# Editing a nanobody against a Micrococcaceae DUF4262 protein

The starting design was a 116-residue nanobody modelled against a DUF4262 domain-containing protein from Micrococcaceae, lying across the target's strands with its CDR3 loop beside a helix.

Starting nanobody: QLQLVESGGGLVQAGGSLRLSCTASGSVYSMGWFRQGPGKEREFVAYINFDNGRKTYADSVKGRFTISRDNAKNTLYLQMNSLKSEDTAVYYCAAHRYPTGSRQVWGKGTRVTVSS

Target: MCNGITREQINAKTNRHIQEYGRSIVYVEADATSGSYGYTVGLSKVGHPEFLVRGMGPEDTMQMLNGFSESVLSRGEKFGQGHTANWKDGSLLFFSTVSGRLHLLIPAAYSRYAQRTRLLEISFVGEDVPYSVLAARKN

Numbering runs sequentially along each chain and follows no antibody scheme. In CDR3, H96 and Q104 lay along the target strand from H83 to N86, T100 rested against target W87 and K88, and R103 paired with target E77. Binder Y29, S30 and Y47 gathered around target N86, while framework F44 covered the target's hydrophobic L92, V125 and L134.

All structures and binding outcomes here were computed, and none was measured. Each round applied edits to the current lead, the best design up to that point.

## Round 1: R54L/H96F

The predicted consequence of R54L/H96F was weaker binding. Binder R54 had hydrogen-bonded to target S91, and H96 to target T84 while lying against A85 and N86. Neither hydrophobic replacement can make those bonds, a plausible cost, but the variant could not be placed reliably and neither edit was isolated.

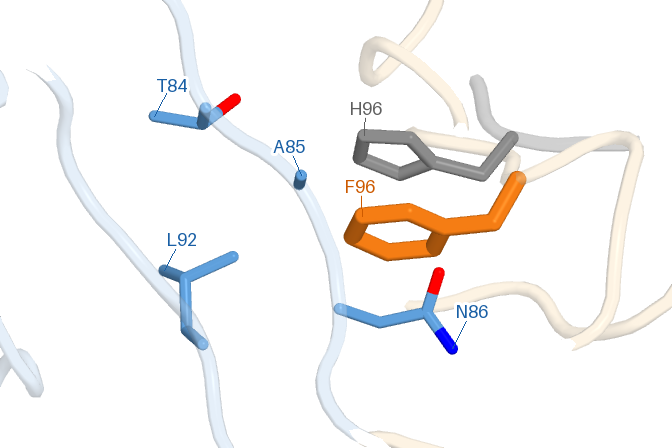
H96F is shown with the old side chain in gray, the new one in orange, and target T84, A85, N86 and L92 in blue. The close-ups each come from a single predicted structure, whose polar contacts are dashed; the text goes by what most predictions agree on, which may be fewer bonds.

## Round 2: R103E

With R103E, the binder was predicted to hold the target less firmly. The arginine had formed a salt bridge with target E77 and leaned on F79 and H83. No dependable binding geometry emerged, so repulsion between the new glutamate and E77 is only an inference.

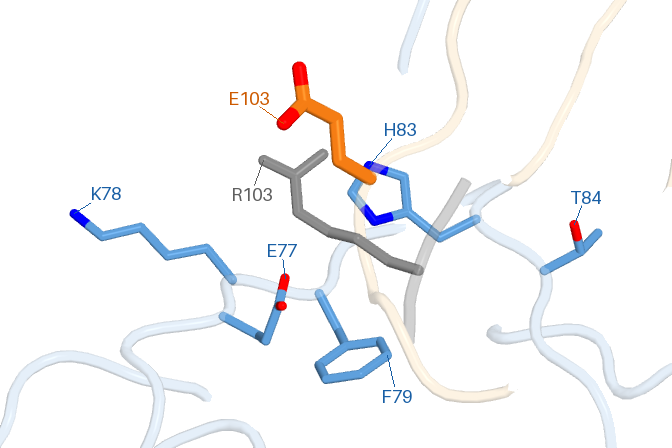
R103E beside target E77, K78, F79 and H83.

## Round 3: T100V/R103E

For T100V/R103E, computed binding fell below that of the current lead. Valine kept the branched shape of binder T100, which had touched target W87 and K88, but lacked its hydroxyl. The complex was uncertain, and because R103E had been unfavorable alone, the result said little about valine.

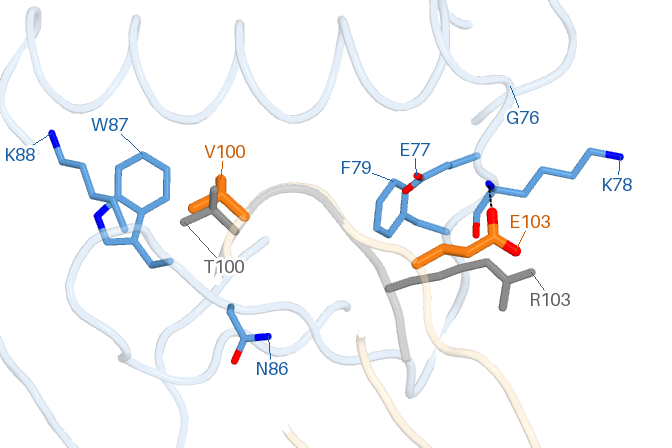
T100V/R103E with target E77, F79, W87 and K88.

## Round 4: R103L

R103L led to weaker predicted binding. Leucine offered a hydrophobic surface for target F79 and H83 but no charge for E77, and the model found no trustworthy fit. Since a neutral residue also lost ground, removing arginine's reach or polar tip probably mattered even without charge repulsion.

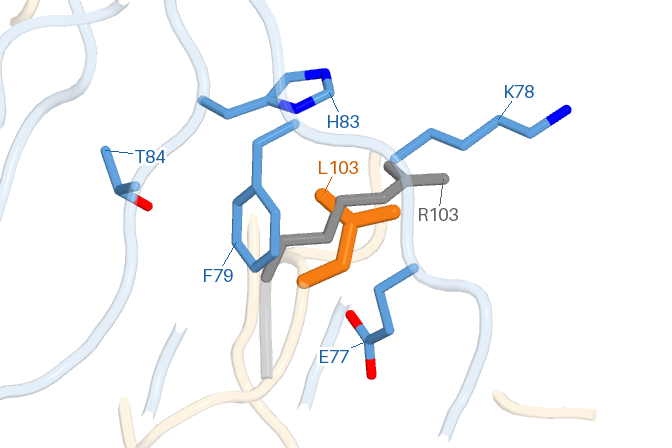
R103L near target E77, F79 and H83.

## Round 5: S102W/R103G

With S102W/R103G, the modelled hold on the target loosened. Binder S102 had only grazed target R75, E77 and the strand from T84 to N86. Tryptophan may have crowded that space, while glycine removed the side chain that had reached E77, F79 and H83. Without a reliable structure, either explanation remained open.

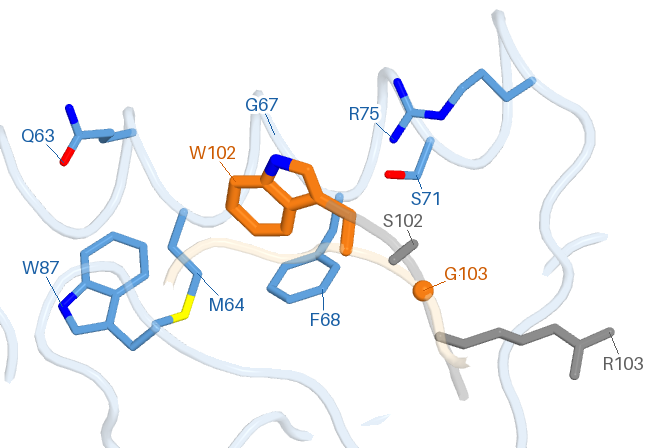
S102W/R103G with target M64, F68, S71, R75 and W87.

## Round 6: H96L/Q104T

Relative to the current lead, H96L/Q104T was expected to bind less well. Both original binder residues had hydrogen-bonded to the side chain and backbone of target T84. Leucine has no polar group and threonine is shorter than glutamine, so that network may have suffered, although the new contacts could not be established.

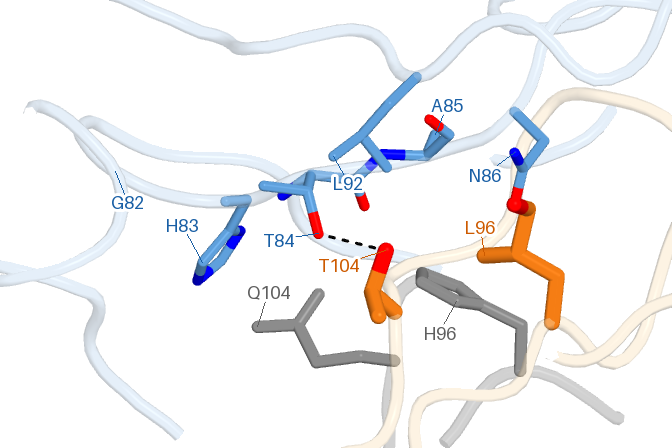
H96L/Q104T along target H83, T84, A85 and N86.

## Round 7: Y47W/P99W

The computed effect of Y47W/P99W was poorer binding, leaving the starting design as the current lead. Binder Y47 had bonded to target N86 and touched L92, while P99 had only brushed N86 and W87. Added bulk or the loss of proline's rigidity could be responsible, but the variant's position was unresolved.

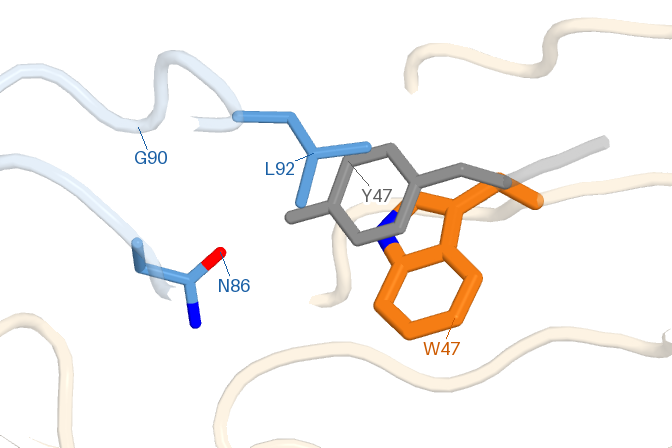
Y47W beside target N86, G90 and L92.

## Round 8: Y29S/Y47F

With Y29S/Y47F, the binder was predicted to hold the target far more firmly, and both edits were carried forward. Binder Y29 had merely rested against target N86, whereas the smaller serine hydrogen-bonded to it. F47 stayed against target L92 but gave up tyrosine's bond to N86. Serine may have suited this polar site better than a large ring, though neither edit was tested alone.

Elsewhere, binder F44, R54 and P99 gained contact with target Y131, G90 and R75, respectively. Binder S30 lost its bond to N86, H96 its bond to the T84 backbone, and R103 its salt bridge with E77, suggesting that none of these was indispensable.

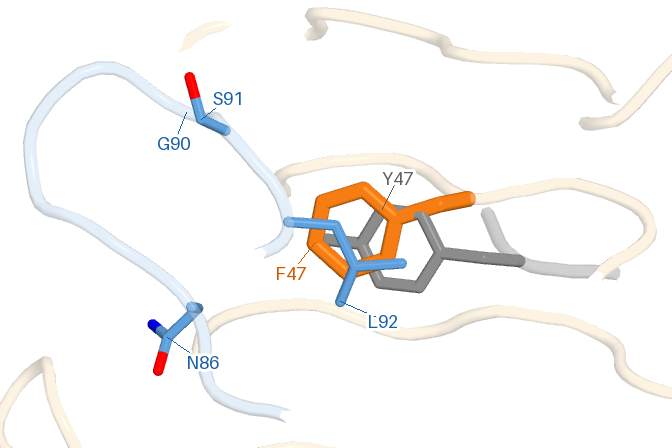
Y47F among target N86, G90, S91 and L92.

## Round 9: S29Y/N49Y

For S29Y/N49Y, predicted binding dropped far below that of the new lead. Restoring tyrosine removed the serine that bonded to target N86, and another large ring replaced binder N49, which had sat against target G90. Crowding was a reasonable guess, with no dependable model to confirm it.

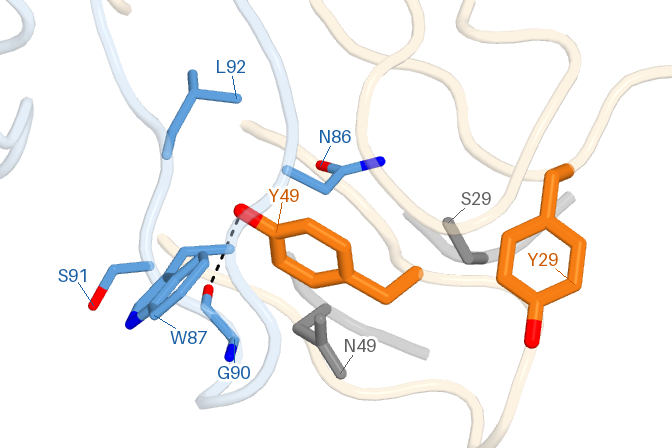
S29Y/N49Y with target N86, W87, G90 and S91.

## Round 10: S29Y/H96L

S29Y/H96L resulted in much weaker computed binding. Binder S29 and H96 had hydrogen-bonded to target N86 and T84, respectively, so both edits replaced polar partners of the same strand. That may explain the loss, although the variant settled into no clear orientation.

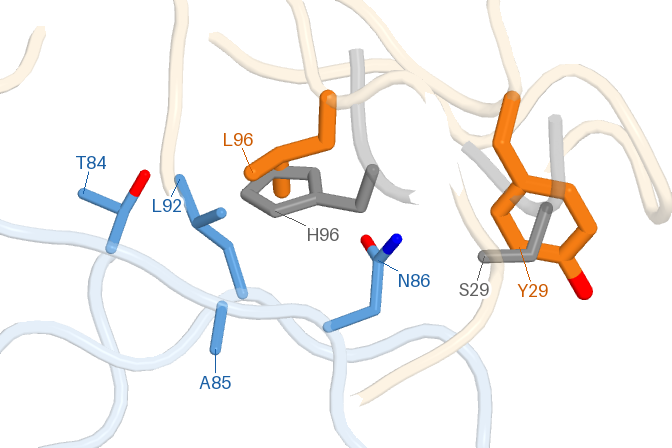
S29Y/H96L next to target T84, A85 and N86.

## Round 11: H96Y/S102Y

With H96Y/S102Y, the binder's predicted grip was far weaker. H96 had fitted against target A85 and N86 while bonding to T84, and S102 had made only glancing contact nearby. Tyrosine can hydrogen-bond too, but may have been too large at either site. Its actual contacts remained uncertain.

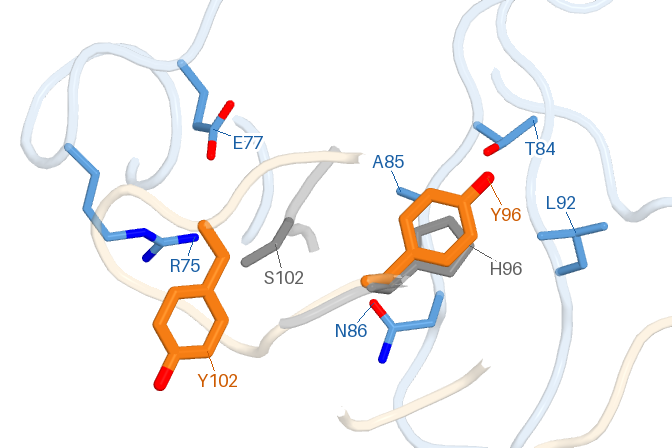
H96Y/S102Y, laid onto the earlier design's pose, with target R75, E77, T84 and N86.

## Round 12: F47Y/Q104L

Against the current lead, F47Y/Q104L showed a steep decline in modelled binding. Binder F47 had touched target L92, while Q104 had bonded to target T84 and the backbone of R137. Leucine could in principle keep the main-chain pairing with T84, but not glutamine's side-chain bonds. No credible complex emerged, and this round could not separate the edits.

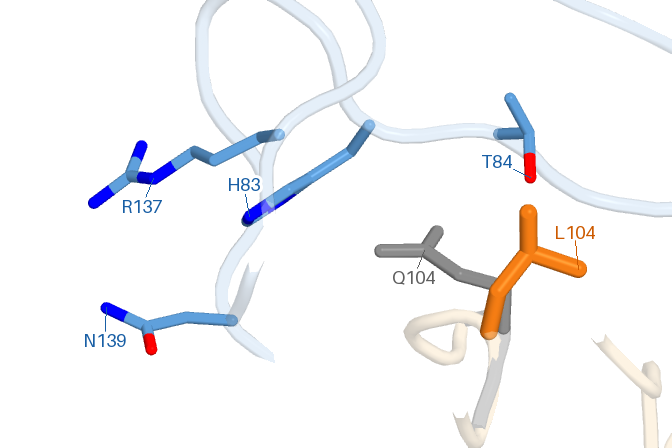
Q104L, laid onto the earlier design's pose, with target H83, T84, R137 and N139.

## Round 13: P99Y/T100L

The predicted result of P99Y/T100L was much poorer binding. Binder P99 had lain against target R75, and T100 against W87 and K88. Removing proline while enlarging both residues may have reshaped CDR3, but the structure was too uncertain to show this.

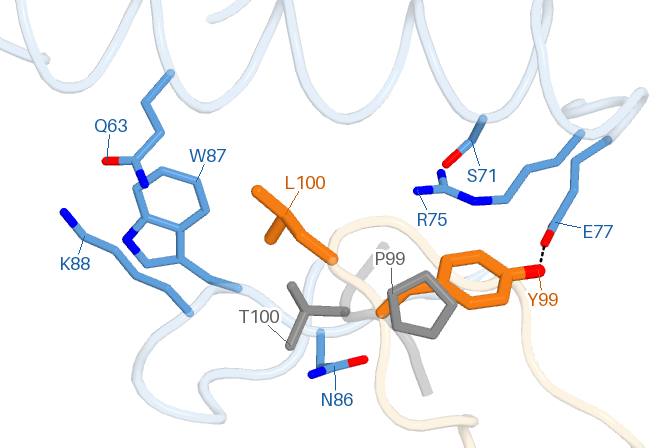
P99Y/T100L near target R75, N86, W87 and K88.

## Round 14: F47W/R103G

With F47W/R103G, the binder was expected to hold on far less firmly. In this lead, R103 had bonded to the backbone of target K78 and rested on H83, contacts beyond glycine's reach. Tryptophan also enlarged the ring facing target L92. Either could have hurt, and the model offered no firm placement.

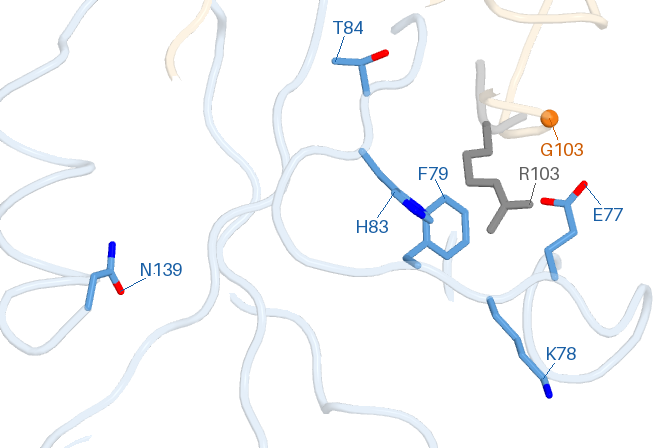
R103G beside target E77, K78, F79 and H83.

## Round 15: G101F

For G101F, predicted binding improved on the current lead, and the edit was kept. Glycine had offered only backbone hydrogen bonds, to target S71 and N86. Phenylalanine retained the S71 bond and set its ring against G67 and F68 of the target helix and the strand residue W87. Covering that largely nonpolar surface probably drove the gain.

Binder S30, N49 and H96 also gained bonds to target N86, G90 and A85, respectively, while R54 lost its contacts with D89 and G90, including a salt bridge.

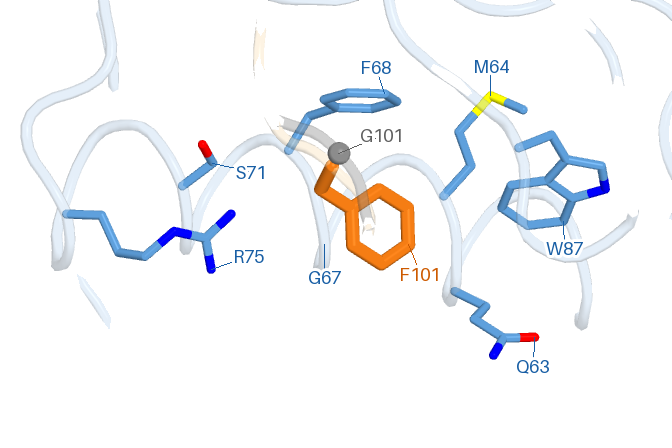
G101F among target G67, F68, S71 and W87.

## Round 16: K55G

K55G brought weaker computed binding. Neither lysine nor glycine at this binder position touched the target consistently, so direct contacts did not explain the result. Binder N49 lost its bond to the backbone of target G90, possibly because glycine loosened the neighboring loop.

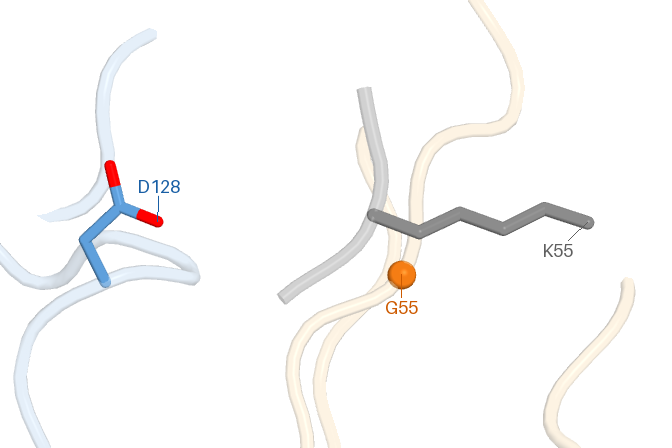
K55G with target D128.

## Round 17: F47L/R97P

With F47L/R97P, the binder held the target less firmly in the prediction. Leucine still reached target L92, but proline abolished the salt bridge between binder R97 and target E77, and binder N49 lost contact with target G90. The missing charge, a constrained backbone or the smaller residue at 47 could each have contributed.

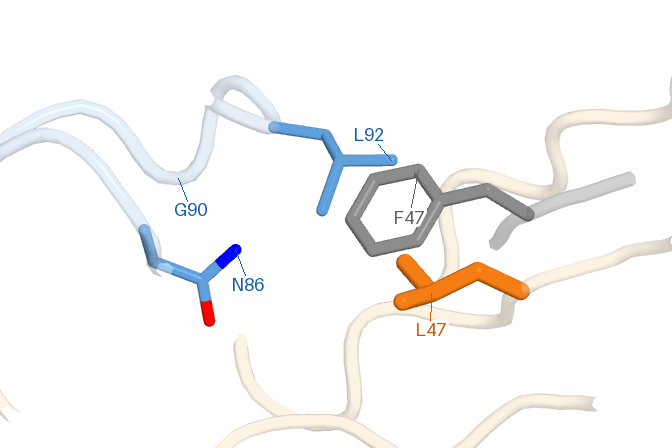
F47L near target N86, G90 and L92.

## Round 18: F47Y/T100L

Relative to the current lead, F47Y/T100L improved predicted binding, and both edits were kept. Binder Y47 hydrogen-bonded to target N86 and the G90 backbone while lying against S91 and L92. L100 preserved threonine's backbone bond to target R75 and added contact with N86, W87 and K88. Binder F101 now reached target M64, although N49 lost its bond to G90.

Neither edit could take sole credit. Each had appeared in a much poorer pair, which suggests that Q104L and P99Y caused those losses, or that F101 had since changed the setting.

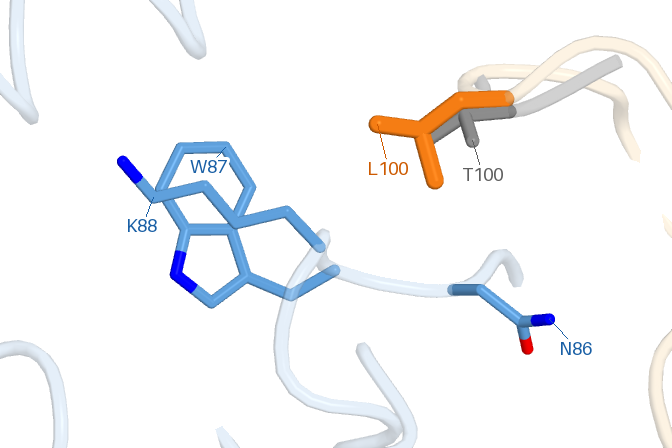
T100L beside target N86, W87 and K88.

## The resulting design: Y29S/T100L/G101F

The best design overall came from round 18 and was predicted to bind far better than the start. It carried Y29S/T100L/G101F, with position 47 back at tyrosine, and its interface was modelled with confidence.

Final nanobody: QLQLVESGGGLVQAGGSLRLSCTASGSVSSMGWFRQGPGKEREFVAYINFDNGRKTYADSVKGRFTISRDNAKNTLYLQMNSLKSEDTAVYYCAAHRYPLFSRQVWGKGTRVTVSS

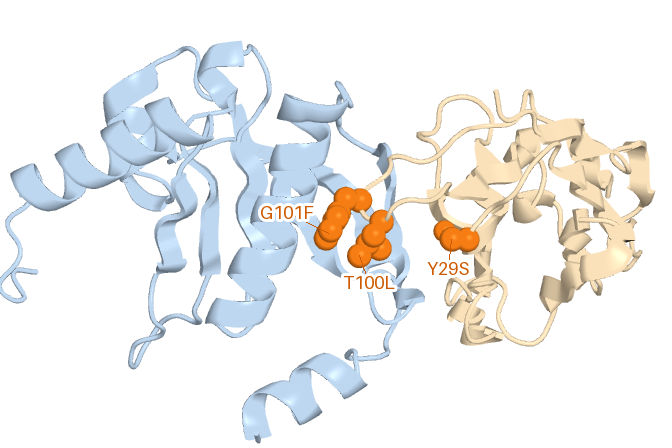
The whole final complex, with the target in pale blue, the binder in pale orange and side chains that differ from the start as orange spheres.

## What this target wants from a binder

The predictions favored polar partners along the target strand from H83 to N86: a small serine at binder position 29, histidine at 96 and glutamine at 104. Beside these, they favored hydrophobic cover, with leucine at 100 against target W87 and K88 and phenylalanine at 101 between W87 and the helix. Of these preferences, only the one at 101 was isolated by a single edit.

Binder position 47 suited phenylalanine or tyrosine over target L92, with tyrosine adding hydrogen bonds in the final setting. Arginines at 97 and 103 complemented the target loop around E77, and lysine was preferred to glycine at 55 despite making no steady contact.

The predictions argued against replacing R103 with an acidic, hydrophobic or tiny residue. On the weaker evidence of paired edits, they also argued against disturbing H96 or Q104, placing tryptophan at 47, or adding large rings at 29, 49, 99 or 102. Extra bulk was favored where it had nonpolar target surface to cover and left the hydrogen bonding along the strand largely in place.